The binder covers a patch of Staphylococcus aureus 30S ribosomal protein S2 made of a glycine-rich N-terminal loop and two helical stretches that mix acidic and hydrophobic side chains. The binder is an antibody Fv. All structures and binding effects here are computed predictions, and none has been measured.

Target sequence: MAQSSGFQGLAGPRGAPDDLKKLTGVSGAIEKKFNDLGIFHYWQLAELNHDTAHQIGEEVGLPSRADGWVAQAKAMTAEAE

Starting Fv: VH: EVQLQQSGAELVRPGALVKLSCKASGFPLTRSYLHWVKQRPEQGLEWIGRINLRLSITIYDPKFQGKASITADTSSNTAYLQLSSLTSEDTAVYYCARSDDEIDDRAMDYWGQGTSVTVSS VL: DIQMTQSPASLSVSVGETVTITCRASENIDKDLAWYQQKQGKSPQLLVYAASNLADGVPSRFSGSGSGTQYSLKINSLQSEDFGNYYCQHTRHFHPPTFGGGTKLEIK

Co-folded model of the target and the binder:
């Protein structure tokens, strides 16, 4: 069953966008794809469940790394407040 | 041939909820965004939001957060706009429109015929 | 958010004349701009994308131009079927894609 993510992106960043390239495997091209989906901040990634993270990872070219970069995003969110 | 067929006119009471549909055909849904646009005579065109049809990922204008909910059903190639807690300000024509992420993912090159929603007390 | 200021609000001209409609963005939009035509009782139709590219099927008498914050739609040798409303829209990422207020084109 294809999961509807129910995920809601942002129409633009809330303040300065986070540098998503700090996440393992995220290039400038992949960061642009995150931004196209309305993802600009680590906290948006930190809240994803496994299935949604996998679907988004496939869209942007990171399907095999979903659990990894979600965990990194959680850590970055805690550090950045 | 690209077609966006919208559901029929709605006459509803304040406080109610309405769900509008937009059936897409003639283009690959996996490369497209479907947008919803509100039009009132005095307010012009207002972008409500868009959905990535493949992933059902939505983006809204902040002005429509909590008012609008955009969903899609890929098995029927249909997108939906749900409007809640209707007031007279929601009386408008609502359009669905597509954009192709390979050309300009925000320019809307095909539009549905529009659905009139009238909220009367 | 980026505000789009469109002028004139209305214009009454004769068939055969040349018309220019302008659109000003509150900040640089780097040619991320579209133009739409909406005839009475119909849905909008895309005329121009990326400031200057004509959409398929649009007559060559239409042209778009501009850069930075200032953009124009020009209609050469106006035809009777060209009357209606015209809207600009920015297509800039990182912002909701807002529309200009519209220009009503009436043919004398």

Numbering runs sequentially along each chain. Binder residues are labelled VH or VL, and unlabelled residues are the target's.

At the start, CDR-H2 makes most of the contacts. VH Thr58 pairs its backbone with Phe7 and Gly9, while VH Ile57 and VH Ile59 flank Leu37. VH Arg50 hydrogen-bonds to the Asp36 backbone, and VH Arg54 forms a salt bridge with Glu59. From CDR-L3, VL Phe94 rests against Pro13, Asn35 and Phe40. Each round is compared with the baseline, the best design so far.

Round 1, VH R31D/S56G, is predicted to be neutral, so the baseline stays. VH position 31 has no steady contact with either charge, and VH Gly56 only grazes the N-terminal loop, as the serine did. A new backbone hydrogen bond from VH Leu55 to Ser5 brings no evident gain.

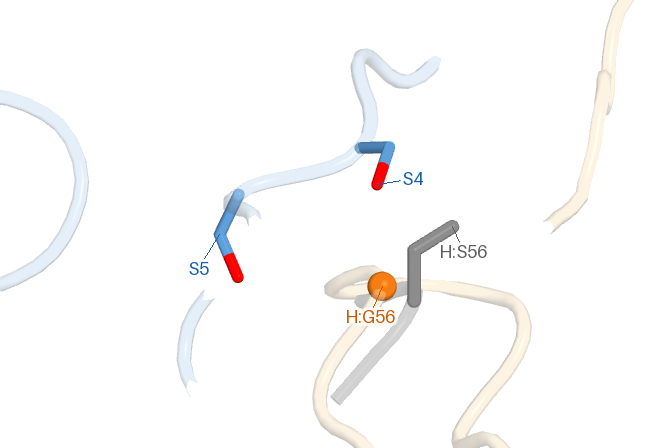
VH S56G near target Ser4 and Ser5, with the old side chain gray, the new one orange and target residues blue. The close-ups each come from a single predicted structure, whose polar contacts are dashed; the description keeps to bonds found in a majority of the models.

Round 2 combines VH I57R with VL F94V and scores below the baseline. The variant cannot be placed reliably on the target. VH Ile57 had nestled against Phe7, Leu37 and Ile56, a greasy spot that probably suits a charge poorly, and valine has less reach than the VL Phe94 ring. Either change could be responsible.

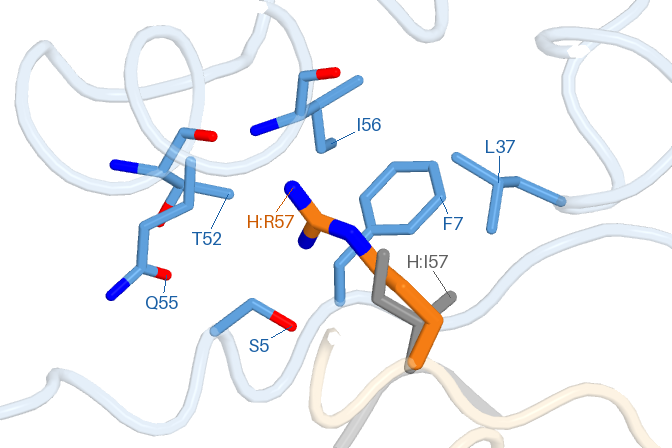
VH I57R, overlaid on the earlier pose, near target Phe7, Leu37 and Ile56.

In round 3, VH S56E with VL H95S is predicted to be beneficial and becomes the baseline. VH Glu56 packs against Ser4, where the serine only skimmed the loop. VL Ser95 keeps the histidine's hydrogen bond to Ala11, which uses only backbone atoms. Elsewhere, VH Arg31 gains a backbone hydrogen bond to Glu59 but approaches the like-charged Lys33, VL Phe94 loses Asn35, and VH Asp105 no longer sits near Asp36. That eased repulsion may contribute.

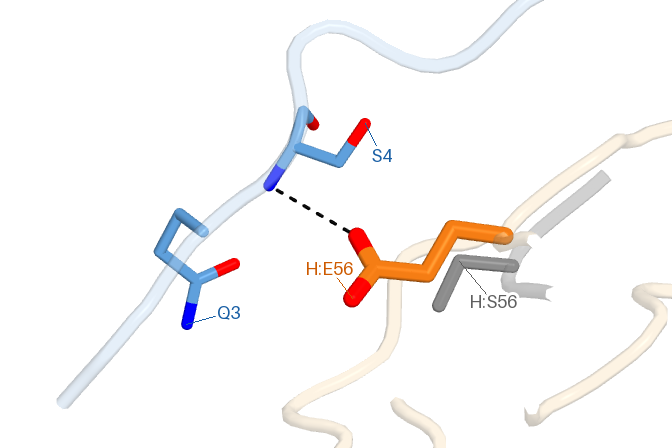
VH S56E beside target Gln3 and Ser4.

Round 4, VH R54S with VL P96D, is predicted to be strongly deleterious and leaves the binding mode uncertain. Serine cannot reproduce the VH Arg54 salt bridge to Glu59 and is probably too short for its hydrogen bond to the Gln55 backbone. Aspartate also puts a charge where VL Pro96 lay against Ala11.

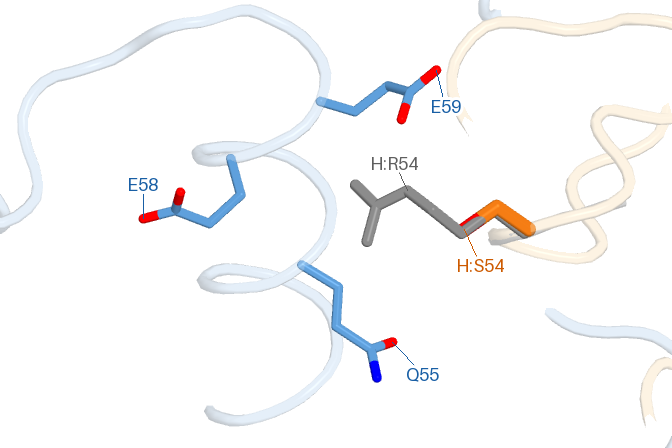
VH R54S near target Gln55, Glu58 and Glu59.

VH R31N/Y33F/R50I, in round 5, scores far below the baseline, with no trustworthy pose. VH Tyr33 and VH Arg50 both hydrogen-bonded to the Asp36 backbone, which neither new side chain can do. That double loss is a plausible cause, though replacing VH Arg31 next to Lys33 and Glu59 may also matter.

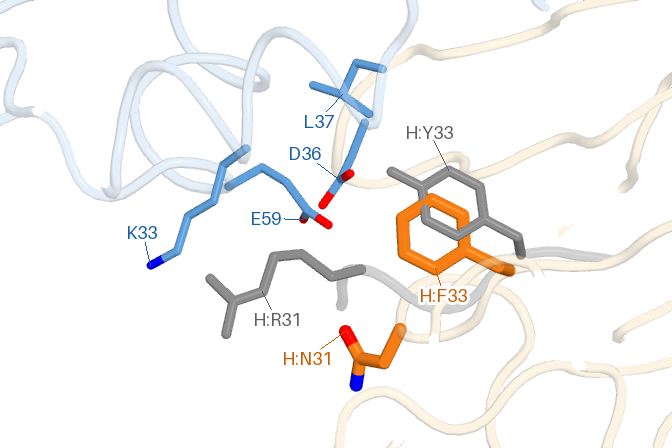
VH Y33F and R31N, overlaid on the earlier pose, near target Lys33, Asp36, Leu37 and Glu59.

Round 6 brings VH N52L/D101K/A107V, which is predicted to be helpful and is carried forward. VH Asp101 sat near the like-charged Asp36, whereas the lysine forms a salt bridge with Glu59. VH Leu52 packs against Glu59 in place of the asparagine's hydrogen bond, and VH position 107 still makes no steady contact. The charge reversal is the most appealing explanation, but it is not isolated. The gain comes even as VH Arg31 loses contacts and VH Asp105 returns to the vicinity of Asp36.

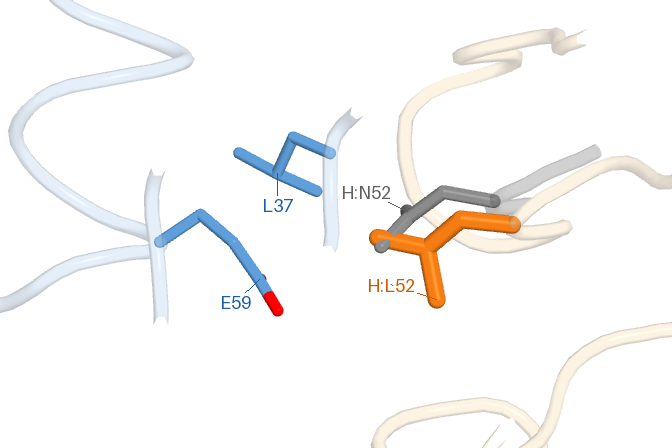
VH N52L beside target Leu37 and Glu59.

In round 7, VH R50L/I59T is predicted to be very harmful, and no reliable complex emerges. Leucine has no side-chain donor for the Asp36 backbone. Threonine is smaller and more polar than VH Ile59, which fitted against Gly9, Ala11, Leu37 and Gly38.

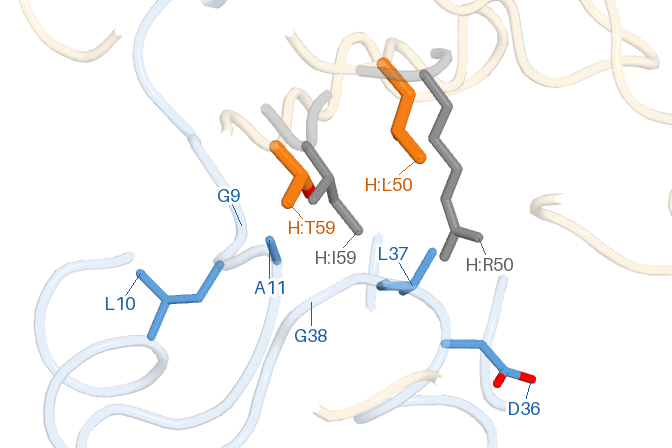
VH I59T and R50L near target Gly9, Ala11, Asp36, Leu37 and Gly38.

Round 8 pairs VH I59W with VL F94K and scores well below the baseline, its placement unresolved. Tryptophan may be too bulky for a site lying so close to the target's backbone. Lysine replaces the VL ring that covered Pro13, Pro17, Asn35 and Phe40 with a flexible, charged chain.

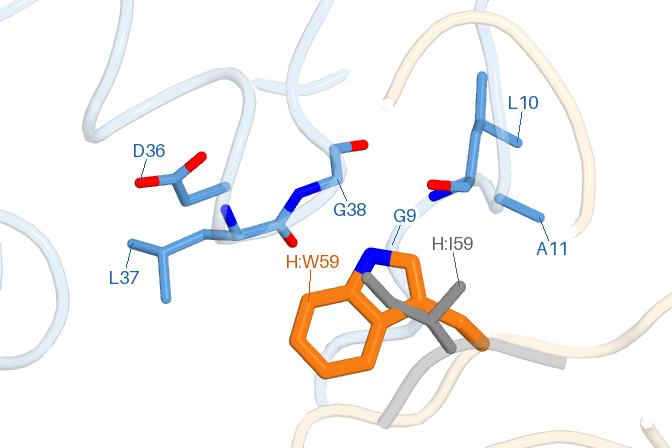
VH I59W near target Gly9, Ala11, Leu37 and Gly38.

For round 9, VH R50V/I59Q with VL P96L is predicted to be highly deleterious. With no dependable pose, only the old contacts offer clues. Valine gives up the Asp36 hydrogen bond, glutamine brings an amide into a nonpolar site, and losing the VL proline may loosen CDR-L3 beside Ala11.

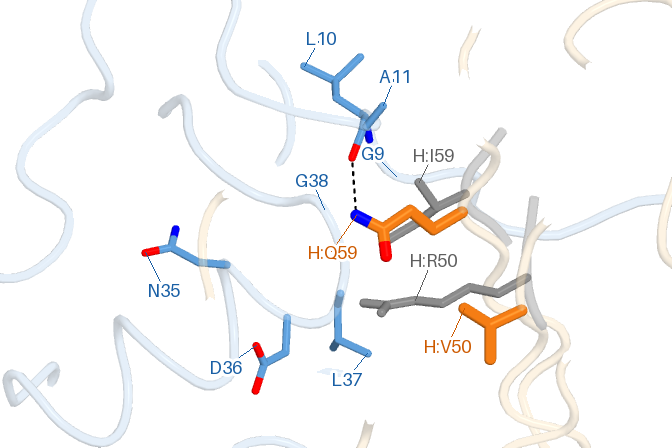
VH I59Q and R50V near target Ala11, Asp36, Leu37 and Gly38.

Round 10, VH R50G with VL F94D, scores far below the baseline. Here the losses are visible in the model. VH Gly50 makes no steady contact, and VL Asp94 keeps only Phe40, giving up Pro13, Pro17 and Asn35. Both the hydrogen bond and the broad aromatic packing are gone, and their costs cannot be separated.

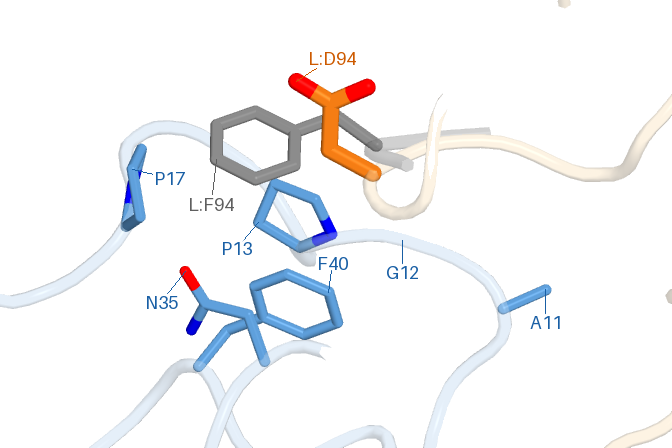
VL F94D near target Pro13, Pro17, Asn35 and Phe40.

VH R50K/L52H/I59M, in round 11, is predicted to be severely harmful, with no settled pose. Lysine keeps the charge and methionine the hydrophobicity, so the shapes of the guanidinium and the branched isoleucine may matter. However, histidine also replaces the leucine against Glu59, which clouds that inference.

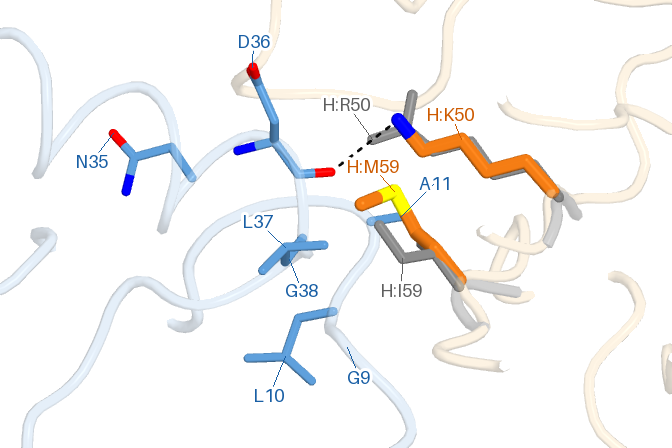
VH I59M and R50K near target Ala11, Asp36, Leu37 and Gly38.

In round 12, VH I57L/I59R with VL H93R falls far below the baseline and cannot be positioned with confidence. VH Arg50 is intact, so it is evidently not sufficient alone. Arginine at VH position 59 probably fits its nonpolar surroundings poorly. Leucine alters the shape offered to Phe7 and Leu37, while VL His93 had only marginal contacts to lose.

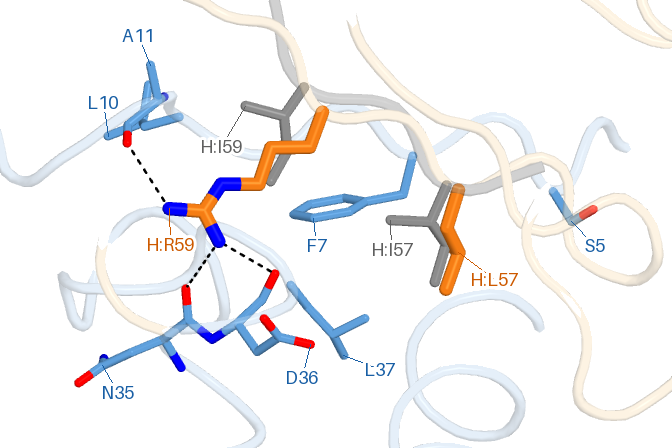
VH I59R and I57L near target Phe7, Ala11 and Leu37.

Round 13 is the single mutation VH Y33W, which scores above the baseline and replaces it. The tyrosine by now only brushed Asp36 and Leu37, whereas the larger indole packs against Leu37. VH Arg106 also gains a salt bridge to Asp36, and VH Leu55 a backbone hydrogen bond to Ser5. The credit belongs to this mutation, probably through fuller hydrophobic contact and these shifts around it.

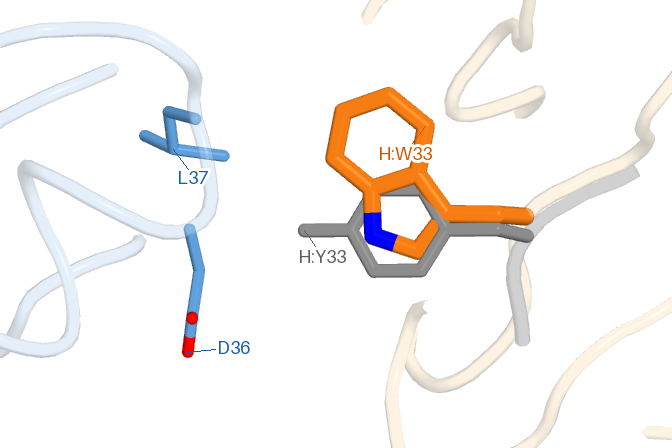
VH Y33W beside target Asp36 and Leu37.

Round 14, VH E56N/D105P, is predicted to be beneficial and is kept. VH Glu56 had only a glancing contact with the loop, but the asparagine packs on Gly6 and pairs its backbone with Phe7. VH Pro105 still lies against Asp36, without the aspartate's negative charge. Either could outweigh the lost bond from VH Leu55 to Ser5 and the new approach of VH Arg106 to the like-charged Lys32.

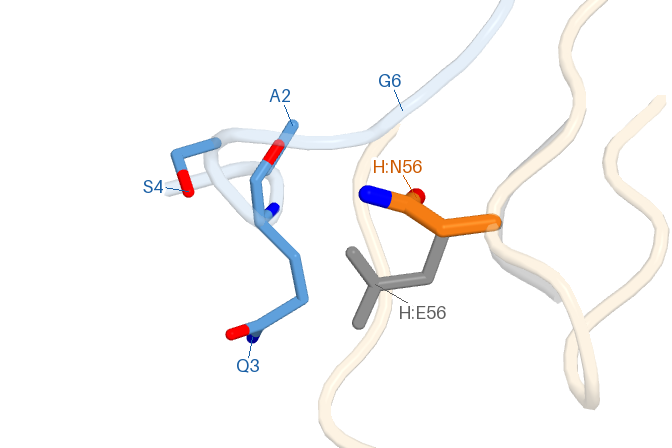
VH E56N near target Gln3, Ser4 and Gly6.

In round 15, VH R31D with VL F94Y is predicted to be harmless but no improvement, so it is not adopted. VH position 31 has no steady contact before or after. VL Tyr94 retains Pro13 and Phe40 while losing Pro17, and VH Leu55 picks up a backbone hydrogen bond to Ser4. Keeping an aromatic ring seems to preserve what matters.

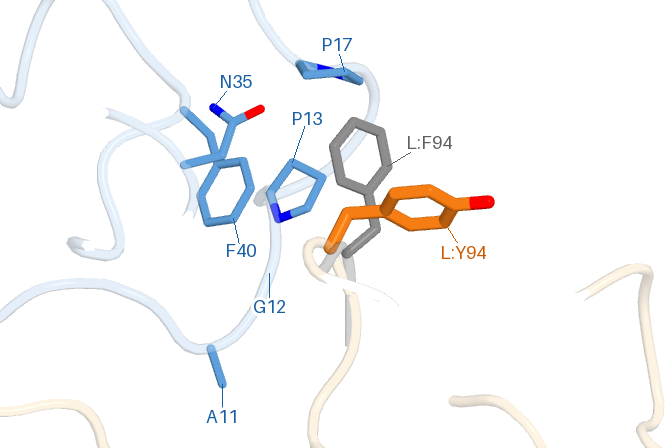
VL F94Y near target Pro13, Pro17 and Phe40.

Round 16, VL H93P/F94Y, scores about level with the baseline, which stays. VL Pro93 gives up the histidine's packing on Asn35, while VL Tyr94 takes up that contact and loses Pro17. VL Ser95 regains its backbone bond to Ala11. These exchanges appear to cancel.

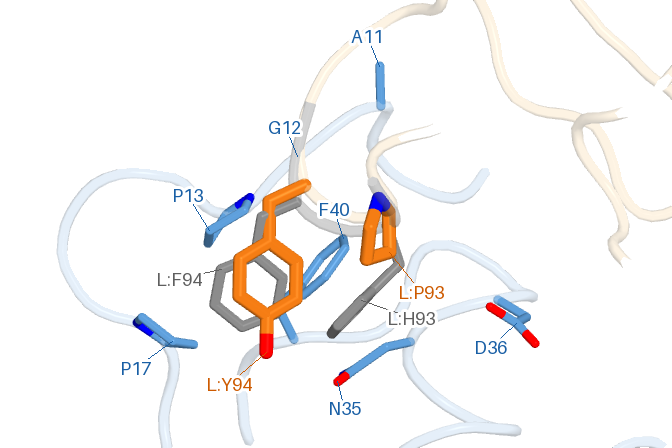
VL F94Y and H93P near target Ala11, Pro13, Asn35 and Phe40.

The best design is therefore the one from round 14, carrying VH Y33W/N52L/S56N/D101K/D105P/A107V and VL H95S. It scores far above the start, with a confidently predicted interface.

Final Fv: VH: EVQLQQSGAELVRPGALVKLSCKASGFPLTRSWLHWVKQRPEQGLEWIGRILLRLNITIYDPKFQGKASITADTSSNTAYLQLSSLTSEDTAVYYCARSDKEIDPRVMDYWGQGTSVTVSS VL: DIQMTQSPASLSVSVGETVTITCRASENIDKDLAWYQQKQGKSPQLLVYAASNLADGVPSRFSGSGSGTQYSLKINSLQSEDFGNYYCQHTRHFSPPTFGGGTKLEIK

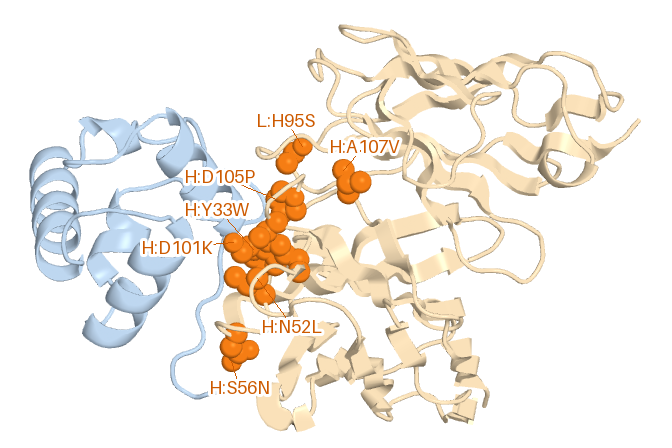
The final complex, with the target pale blue, the binder pale orange and side chains that differ from the start as orange spheres.

Against this target, the predictions favor nonpolar packing around Leu37, with isoleucines at VH positions 57 and 59 and tryptophan at VH position 33, the only gain traced to one mutation. They favor backbone pairing with the N-terminal loop through VH Asn56 and VH Thr58, and an aromatic ring at VL position 94 over Pro13 and Phe40, where phenylalanine and tyrosine look comparable.

The acidic residues appear to want positive partners: VH Arg54 and VH Lys101 for Glu59, and VH Arg106 for Asp36, with VH Arg50 bonding to the Asp36 backbone. The predictions argue against acidic CDR-H3 residues near Asp36, charges in the nonpolar sites, and replacing VH Arg50 or VH Ile59. Every variant that changes either of those two scores far lower, though always with other mutations present.